# A nanobody against the Nitratidesulfovibrio head-tail joining protein

The target is the head-tail joining protein from Nitratidesulfovibrio: MNLRDRVRADSARIFASPFAVPVAFIPCDGPAISVRGIWREGEQLVDAGDYLQVSSAAISLTVRRADLGHRLPVIGEDRVEFEGAAYTVADVQPKHPDLWEIRLHRRQA

The starting nanobody, numbered sequentially rather than by an antibody scheme: QVQLVESGGGLVQAGGSLRLACIASGRTFSVIAVAWFRQAPGKEREFVAAIMQFGGRTYYGESVKGRFTISRDNAKNTVYLQMNRLKPEDTAVYFCAALGDGFDDDSDDPFEWFWGQGTQVTVSS

Folding the sequences together gives this model.
């Protein structure tokens, strides 16, 4: 077995690792679900013609679809809580068949 | 594909300091996080520290918390591990690792680790 075969990531290990954080996912139609997800935030580069341009701050949460019972997050309705702050689901991208990539907006109230 | 090159390893006396560097190249835009791991002879690889690519959140293993600091210089695509108050038990090969977002890969694995070659740190009593 060579080193390259050993370095490919296992999703279960990643979601159990320090790269994933515990969050509360709050479906609009059910009780909160405690899940581990990959939290990313910061400025995003977007393609604006000939150059990448800096957009506003962006927040995304990647979770395993199985951890949400394969339920599609409901835009504008589902919520997330993390480190004392609340967020609303703003977009969902099916980045991988087993994952949801969830875009979040921080709640202002 | 991400390539990682470590540097800064060496021999140091207990109580001393050492700074490791990890320089990334290639598809660095897809990197989720950079981490340091270490492996002493006969032991399993141990998580040391990590820094998220976006937001800059940091995480530390319990055995190094308060002594080691991970940081990043985005202009140089370099992640540093500042190791202070070194102990003989910190002796290990230190590996830089990047967790990549592998969606463009044909693999069934949505994530992929890219590892450096490792750099030896030896702390003498």
């Amino acid at each position: 077995m060579n080193l390259r075969d050993r370095v490919r990531a296992d999703s279960a290990r990643i979601f159990a690792s320090p790269f994933a954080v515990p969050v509360a996912f709050i479906p609009c139609d059910g009780p909160a679900i405690s899940v581990r997800g990959i939290w990313r935030e910061g400025e995003q580069l977007v393609d604006a013609g000939d150059y990448l341009q800096v957009s506003s701050a962006a927040i995304s949460l990647t979770v395993r679809r199985a951890d949400l019972g394969h339920r599609l997050p409901v835009i504008g309705e589902d919520r997330v809580e993390f480190e004392g702050a609340a967020y609303t689901v703003a977009d969902v991208q099916p980045k991988h068949p087993d994952l949801w990539e969830i875009r979040l907006h921080r709640r202002q109230a | 594909q991400v390539q990682l090159v470590e540097s800064g390893g060496g021999l140091v006396q207990a109580g001393g300091s050492l700074r490791l560097a990890c320089i990334a190249s290639g598809r660095t835009f897809s990197v989720i996080a950079v981490a340091w791991f270490r492996q002493a002879p006969g032991k399993e690889r141990e998580f040391v520290a990590a820094i998220m690519q976006f937001g800059g959140r940091t995480y530390y293993g319990e055995s190094v918390k308060g002594r080691f600091t991970i940081s990043r210089d985005n202009a140089k695509n370099t992640v540093y591990l500042q190791m202070n108050r070194l102990k003989p038990e910190d002796t290990a090969v230190y590996f830089c690792a990047a967790l990549g977002d592998g969606f463009d890969d044909d693999s069934d694995d949505p994530f992929e680790w890219f590892w450096g070659q490792g750099t030896q740190v030896t702390v003498s009593s």

Every structure here is modelled, and each effect on binding comes from a computed interface score, with no experiment behind it.

## The CDR loops and the target's strands

The first variant changes the binder's Phe54 to Tyr in CDR2 and Asp109 to Glu in CDR3, and predicted binding is about the same. Phe54 rests against the target's Glu41. Tyrosine keeps that contact, reaches Trp39 and Phe82, and hydrogen bonds to Glu83. Asp109 only grazes the target's Arg8 and His96, while the longer glutamate lies against Arg8. The added contacts bring no net gain, so the starting design stays.

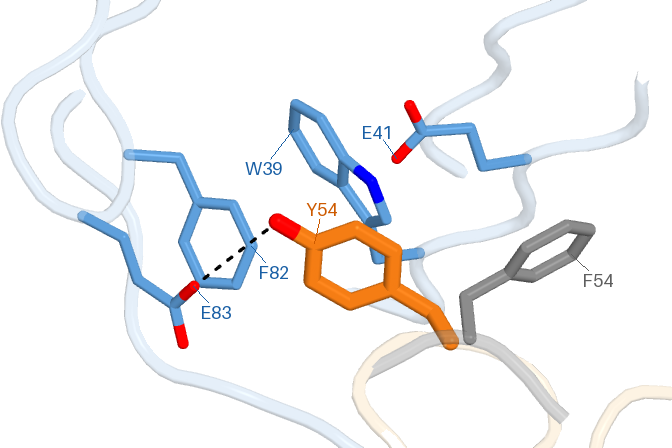
Phe54 to Tyr near the target's Trp39, Glu41, Phe82 and Glu83, with the old binder overlaid on the new pose (old side chain gray, new one orange, target blue). The close-ups each come from a single predicted structure, whose polar contacts are dashed; the discussion ignores those that don't recur across predictions.

Next come Met52 to Val in CDR2 and Pro110 to Asn in CDR3, a pair that is inferior by the score. Met52 lies against the target's Phe19, and Pro110 against its His96 and Leu99. After the change, the nanobody cannot be placed with confidence. Valine has less reach than methionine, and asparagine puts a polar group where a nonpolar ring sat, so either could be responsible. Neither is kept.

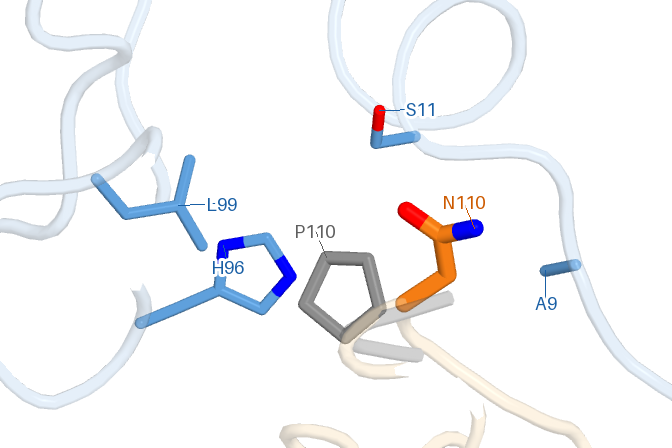
Pro110 to Asn, with the target's Ala9, Ser11, His96 and Leu99.

Changing Ile32 to Leu in CDR1 weakens predicted binding. Ile32 meets Ile38 on a target strand, and the leucine variant has no reliable binding pose. The two side chains are equally large and similarly hydrophobic but branch at different carbons, which suggests that shape matters here. Isoleucine stays.

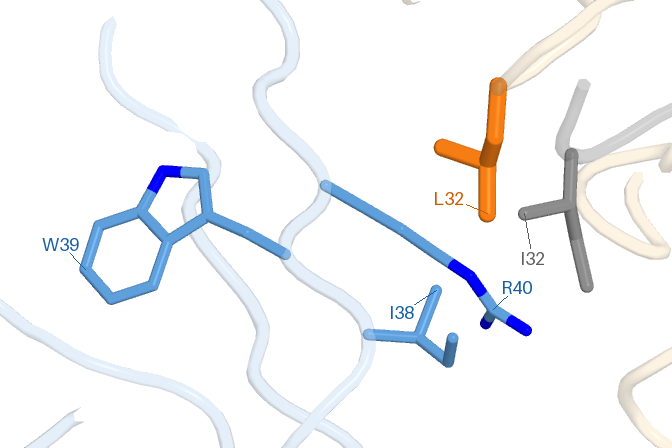
Ile32 to Leu beside the target's Ile38, Trp39 and Arg40.

With Phe111 to Leu in CDR3, the design is inferior by the score. Phe111 sits among the target's helix residues Ile14 and Phe15 and strand residues Ile38 and Leu99, and its backbone hydrogen bonds to that of Ala9. With leucine, the position of the binder becomes uncertain. The smaller side chain probably cannot fill this hydrophobic patch as the ring does, and the starting design remains the best so far.

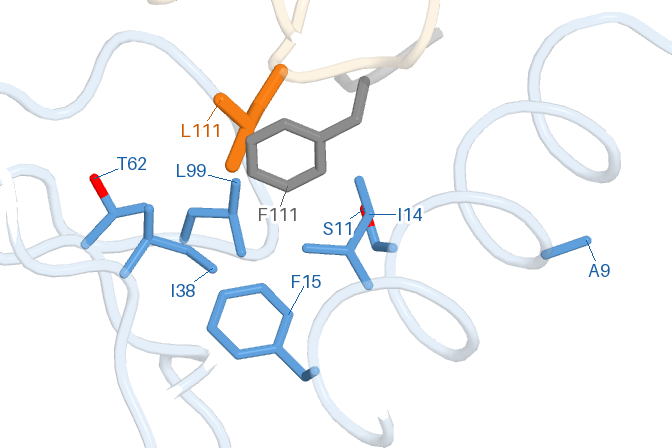
Phe111 to Leu among target residues including Ile14, Phe15, Ile38 and Leu99.

## Around the target's Trp39 and Glu41

Mutating Gly55 to Ile in CDR2 makes predicted binding stronger. Glycine has no side chain and makes no lasting contact, whereas isoleucine settles against the target's Val21, Trp39 and Phe82. Covering these nonpolar strand residues is a likely source of the gain. The pose also shifts: the binder's Ser107 gains a backbone hydrogen bond to the target's His96, and its Phe103 leaves Lys95 and His96. This becomes the best design so far.

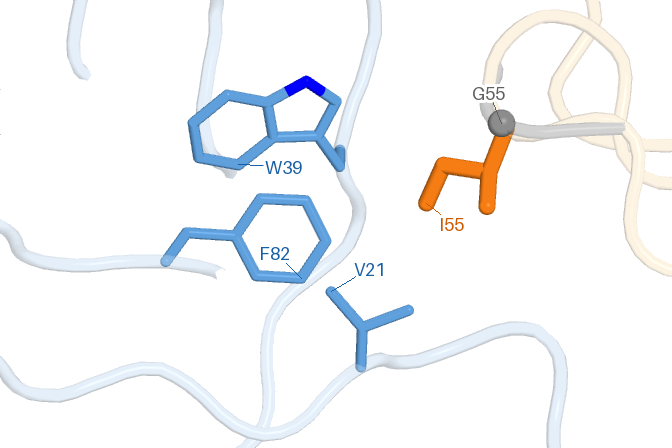
Gly55 to Ile with the target's Val21, Trp39 and Phe82, the old binder overlaid on the new pose.

On that background, Gln53 to Trp in CDR2 and Phe103 to Asp in CDR3 give a variant that is superior by the score. Position 53 has no consistent target contact before or after. Phe103 has none at this point either, but aspartate forms a salt bridge with the target's Arg6. Trading an unused hydrophobic ring for a charge pair is a plausible benefit, though the effects of the two mutations cannot be separated. Both are carried forward.

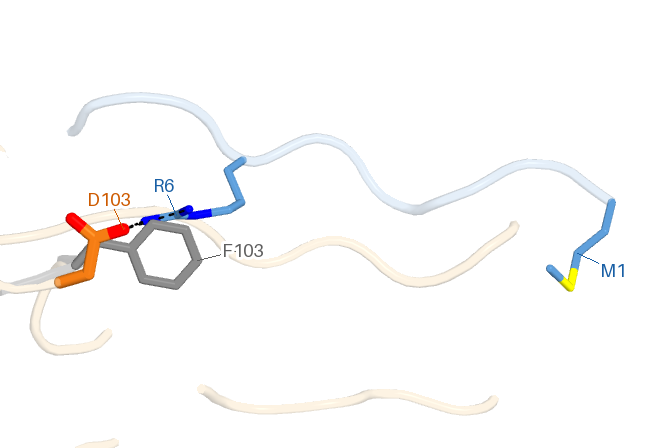
Phe103 to Asp near the target's Met1 and Arg6.

Predicted binding strengthens when Phe54 goes to Ser in CDR2. Phe54 now lies against the target's Arg40 and Glu41, and serine keeps those contacts while adding a hydrogen bond to the backbone of Glu41. Tyrosine, tried earlier alongside another mutation, also offered a hydroxyl but brought no gain. The advantage may therefore lie in a short side chain that holds its hydroxyl close to the strand. Ser54 joins the best design so far.

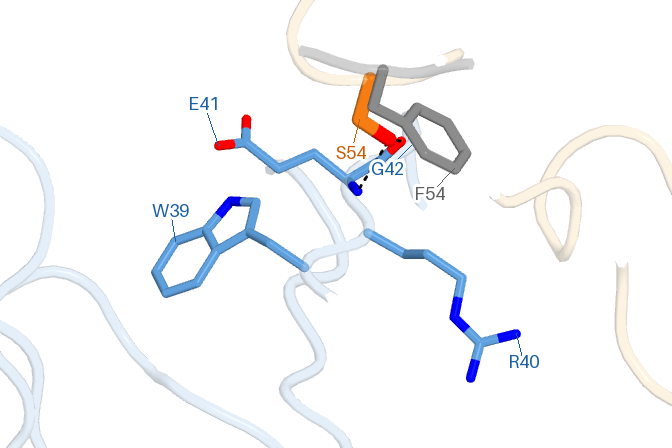
Phe54 to Ser along the target's Trp39, Arg40, Glu41 and Gly42.

Shortening Ile55 to Val leaves the design inferior by the score. Of the target's Val21, Trp39 and Phe82, valine reaches only Trp39. Together with the glycine comparison, this suggests that the position needs enough hydrophobic bulk to span the patch, and that even one carbon matters. Ile55 is retained.

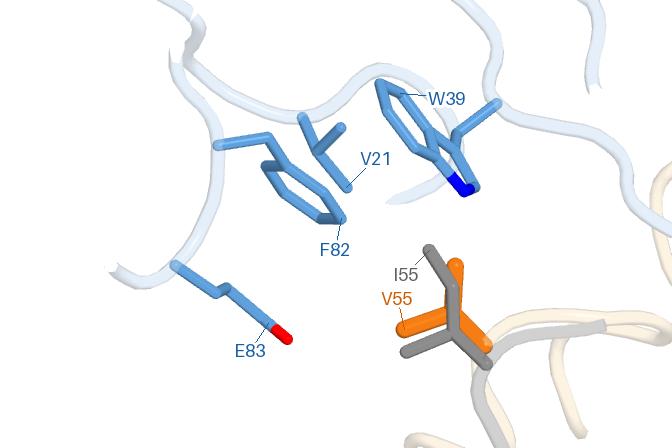
Ile55 to Val facing the target's Val21, Trp39, Phe82 and Glu83.

## The target's loops and neighboring surfaces

Ser107 to Gly, in CDR3, leaves predicted binding essentially unchanged. In the best design so far, Ser107 no longer holds a stable contact, and glycine merely brushes the target's His96. Elsewhere, the binder's Ile55 loses touch with the target's Phe82. The serine side chain seems to contribute little, but removing it gains nothing, so it stays.

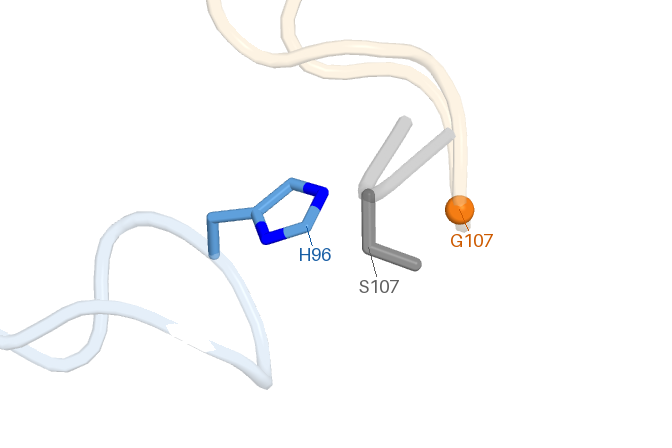
Ser107 to Gly near the target's His96, with the old binder superposed on the new pose.

After Ala50 to Ile in CDR2, predicted binding is much weaker. Ala50 touches Phe19 in a target loop. Isoleucine touches both Pro18 and Phe19, but the pose moves, bringing the binder's Ala35, Phe37 and Phe47 against that loop. Met52 loses the target's Phe19, while Ser30 and Ser54 lose its Arg40. Alanine probably leaves just enough room for the Phe19 ring, so extra bulk displaces the binder. The mutation is dropped.

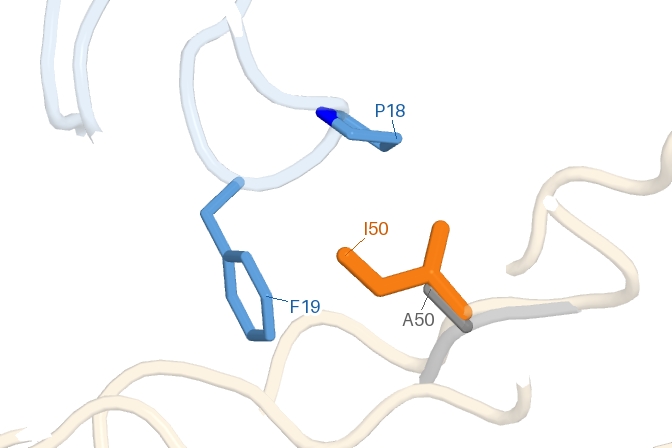
Ala50 to Ile at the target's Pro18 and Phe19, with the old binder superposed on the new pose.

Replacing Ser30 with Gly in CDR1 makes no real difference to the score. Ser30 hydrogen bonds to the target's Arg40 through its own backbone, and glycine does the same. A bond made by the main chain can survive the loss of a side chain, which likely explains the tolerance. The best design so far keeps serine.

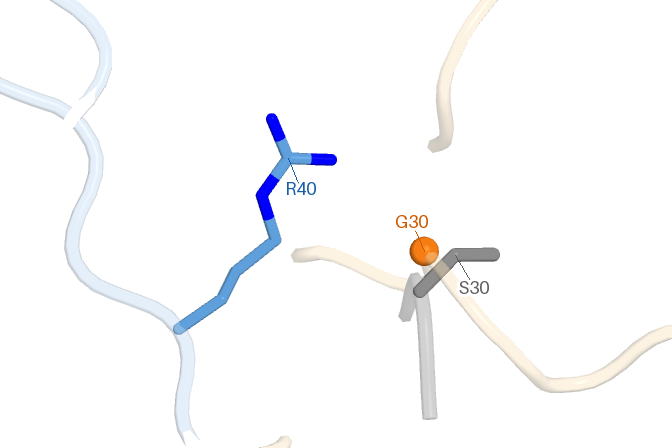
Ser30 to Gly beside the target's Arg40.

The variant with Pro110 to Phe in CDR3 is about level by the score. Like proline, phenylalanine lies against the target's His96 and Leu99. The backbones of binder residues 108 and 110 gain hydrogen bonds to Ser11 on the target's helix, but neighboring Phe111 loses the target's Leu99, and these changes may offset each other. Proline is evidently not the only ring that fits, though it stays in the design.

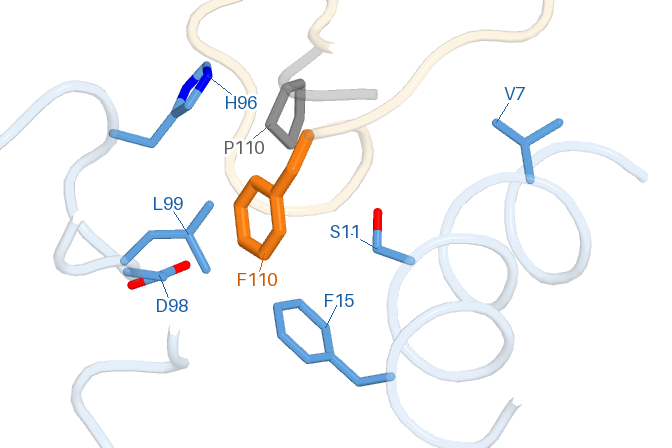
Pro110 to Phe among target residues including Ser11, His96 and Leu99.

## CDR3 against the target's helix and Arg40

Two CDR3 mutations, Asp109 to Tyr and Trp113 to Tyr, together make the design far inferior by the score. Asp109 has no persistent contact, whereas Tyr109 lies against the target's Val7, Asp10 and Ser11. Tyr113 keeps the tryptophan's contact with the target's Phe19 and adds Arg13.

The binder shifts, however. Its Ala35, Phe37 and Phe47 meet the target's Pro18 and Phe19 loop, Ala50 and Met52 lose Phe19, and Ser30 loses its bond to Arg40. This resembles the shift seen with Ile50, and suggests that new contacts are poor compensation for the established ones. Either tyrosine could be the cause, and both are discarded.

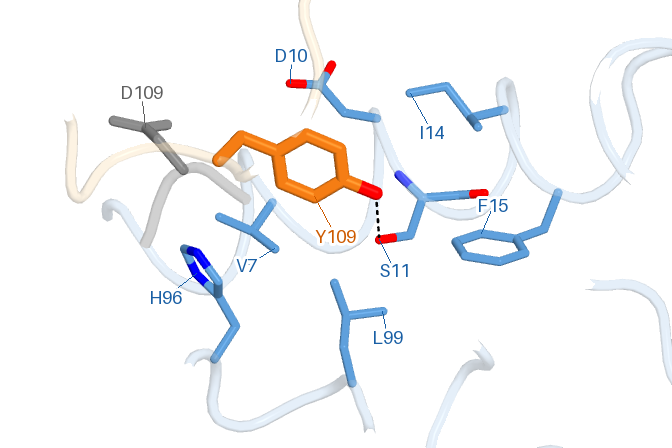
Asp109 to Tyr with target residues including Val7, Asp10 and Ser11.

Lengthening the binder's Asp101 to Glu, in CDR3, sharply weakens predicted binding. The aspartate forms a salt bridge with the target's Arg40 while sitting close to the target's own negatively charged Glu101. Glutamate keeps both the bridge and the like-charged neighbor, and also presses against Arg40. The binder's Glu112 gains contact with the target's Arg8, but Ser30 and Ile32 lose Arg40, and Ile55 loses Val21. The extra carbon seems to disturb the fit around the arginine even though the charge is conserved. Aspartate stays.

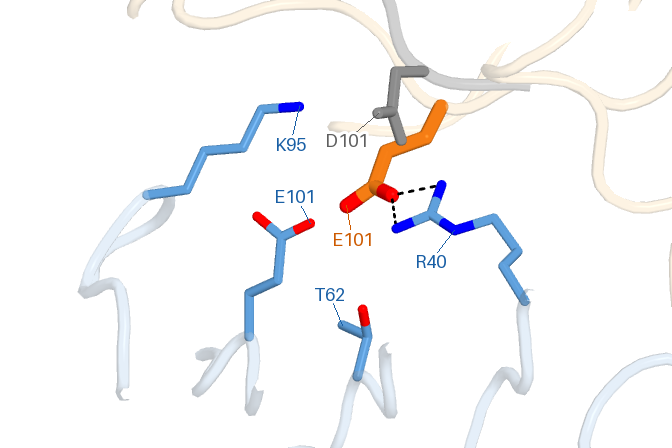
The binder's Asp101 to Glu, with the target's Arg40, Thr62, Lys95 and Glu101.

Ser107 to Ala combined with Trp113 to Thr, both in CDR3, is greatly inferior by the score. Ala107 only skims the target's Lys95 and His96, where serine had no firm contact. Thr113 gives up the tryptophan's contact with Phe19 and just reaches Val7 and Ile14. The pose changes, with the binder's Thr28 hydrogen bonding to the target's Asp47 and Phe29 meeting Val46, while Ala50 loses Phe19 and Ser30 and Ser54 lose Arg40.

Since position 107 tolerates glycine, losing the large tryptophan ring is the likelier cause, although no variant tests that alone. Neither mutation is carried forward.

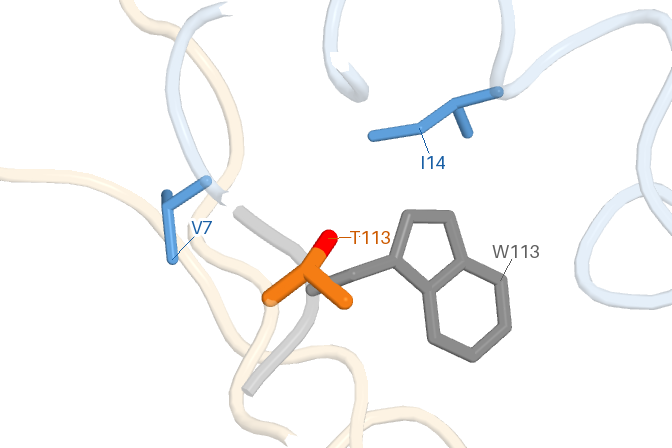
Trp113 to Thr near the target's Val7 and Ile14, the old binder overlaid on the new pose.

## Along CDR3, from position 107 to 101

Predicted binding holds about steady with Ser107 to Asn. Serine has no regular partner, and asparagine makes only glancing contact with the target's His96. Elsewhere, the binder's Phe29 picks up the target's Gln44 and Glu112 picks up Val7, without net benefit. As with glycine, the position behaves as though it lies at the margin of the interface, and serine is left in place.

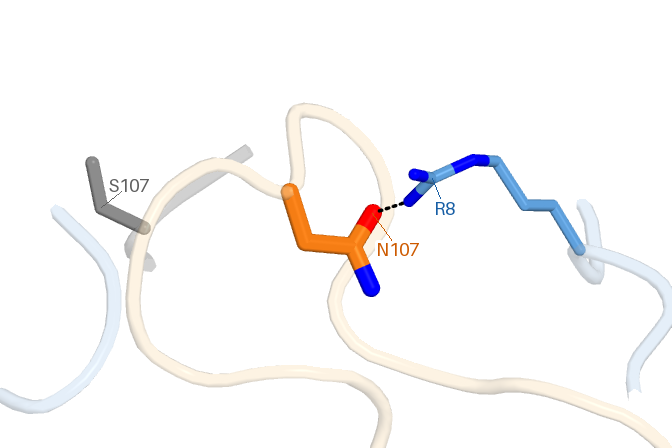
Ser107 to Asn with the target's Arg8, the old binder superposed on the new pose.

Asp105 to Tyr is neither superior nor inferior by the score. Neither side chain stays in contact with the target, which is probably why swapping a charge for an aromatic ring matters so little. The binder's Ile55 slips off the target's Phe82, with no apparent cost. The best design so far is unchanged.

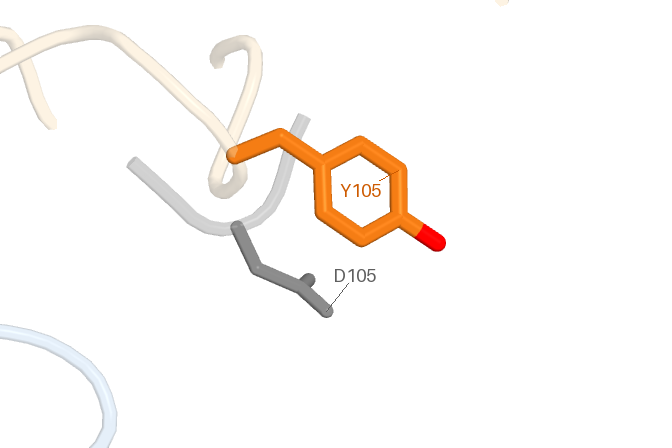
Asp105 to Tyr, with no target residue near enough to draw.

Turning the binder's Asp101 to Leu gives weaker predicted binding. Leucine removes the like-charge pairing with the target's Glu101 and still lies against Arg40, but cannot form the salt bridge. As with glutamate, the binder's Ser30 and Ile32 lose Arg40 and Ile55 loses Val21. Charge alone cannot explain these results, since glutamate keeps it and fares worse still. Aspartate's compact size seems to matter too, and it is retained.

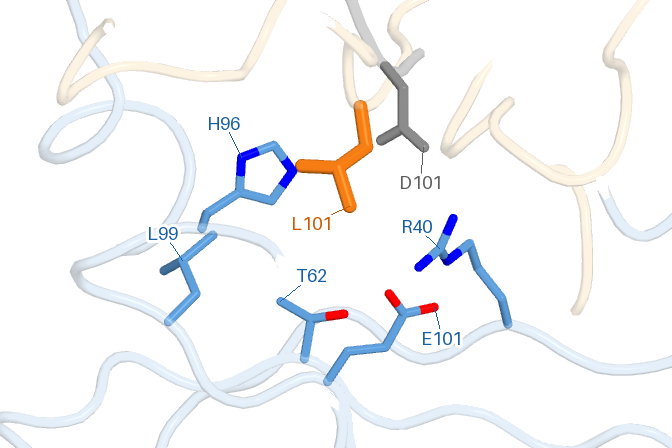
The binder's Asp101 to Leu, with the target's Arg40, Thr62, His96, Leu99 and Glu101.

## What this target wants from a binder

The best design overall carries Gln53 to Trp, Phe54 to Ser, Gly55 to Ile and Phe103 to Asp: QVQLVESGGGLVQAGGSLRLACIASGRTFSVIAVAWFRQAPGKEREFVAAIMWSIGRTYYGESVKGRFTISRDNAKNTVYLQMNRLKPEDTAVYFCAALGDGDDDDSDDPFEWFWGQGTQVTVSS

It is far superior to the starting design by the score, and its interface is modelled with moderate confidence.

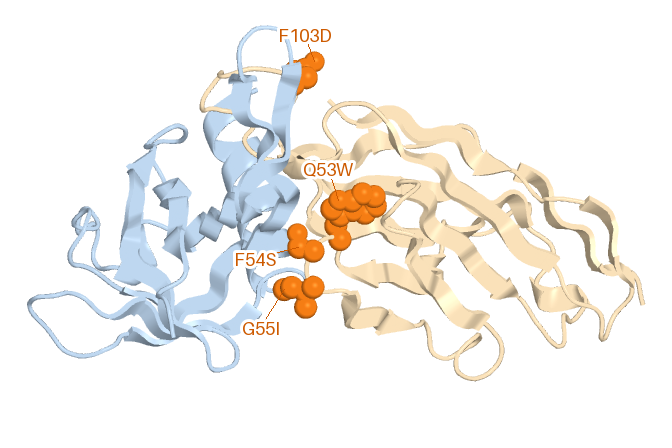
The final complex, with the target pale blue, the binder pale orange and the side chains that differ from the start as orange spheres.

The predictions favor hydrophobic side chains sized to each patch. The binder's Phe111 covers the target's Ile14, Phe15, Ile38 and Leu99, and Ile32 fits against Ile38, with leucine a poor substitute for either. Ile55 spans the target's Val21, Trp39 and Phe82 better than valine or glycine. At position 110, proline and phenylalanine serve about equally.

The target's Phe19 is surrounded by the binder's Ala33, Ala50, Met52, Leu99 and Trp113. Here the predictions favor a small residue at 50. Met52 and Trp113 look worth keeping, though each was changed only in paired mutations.

Along the target's Arg40 and Glu41, short polar side chains are favored: Asp101 for the salt bridge and Ser54 for the hydrogen bond to the strand's backbone. Ser30 contributes through its main chain, so glycine also works. The binder's Arg57 pairs with the target's Glu83 and Tyr59 rests on Pro18, but neither was varied. Trp53 and Asp103 help as a pair, yet the bridge to Arg6 is not among the final model's contacts, so their role remains uncertain.

Positions 105 and 107 tolerate the single changes tried without rewarding them. What the predictions disfavor is added bulk at 50 or 101, smaller side chains at 55 or 111, and new contacts that come at the expense of the established fit around the target's Phe19 and Arg40.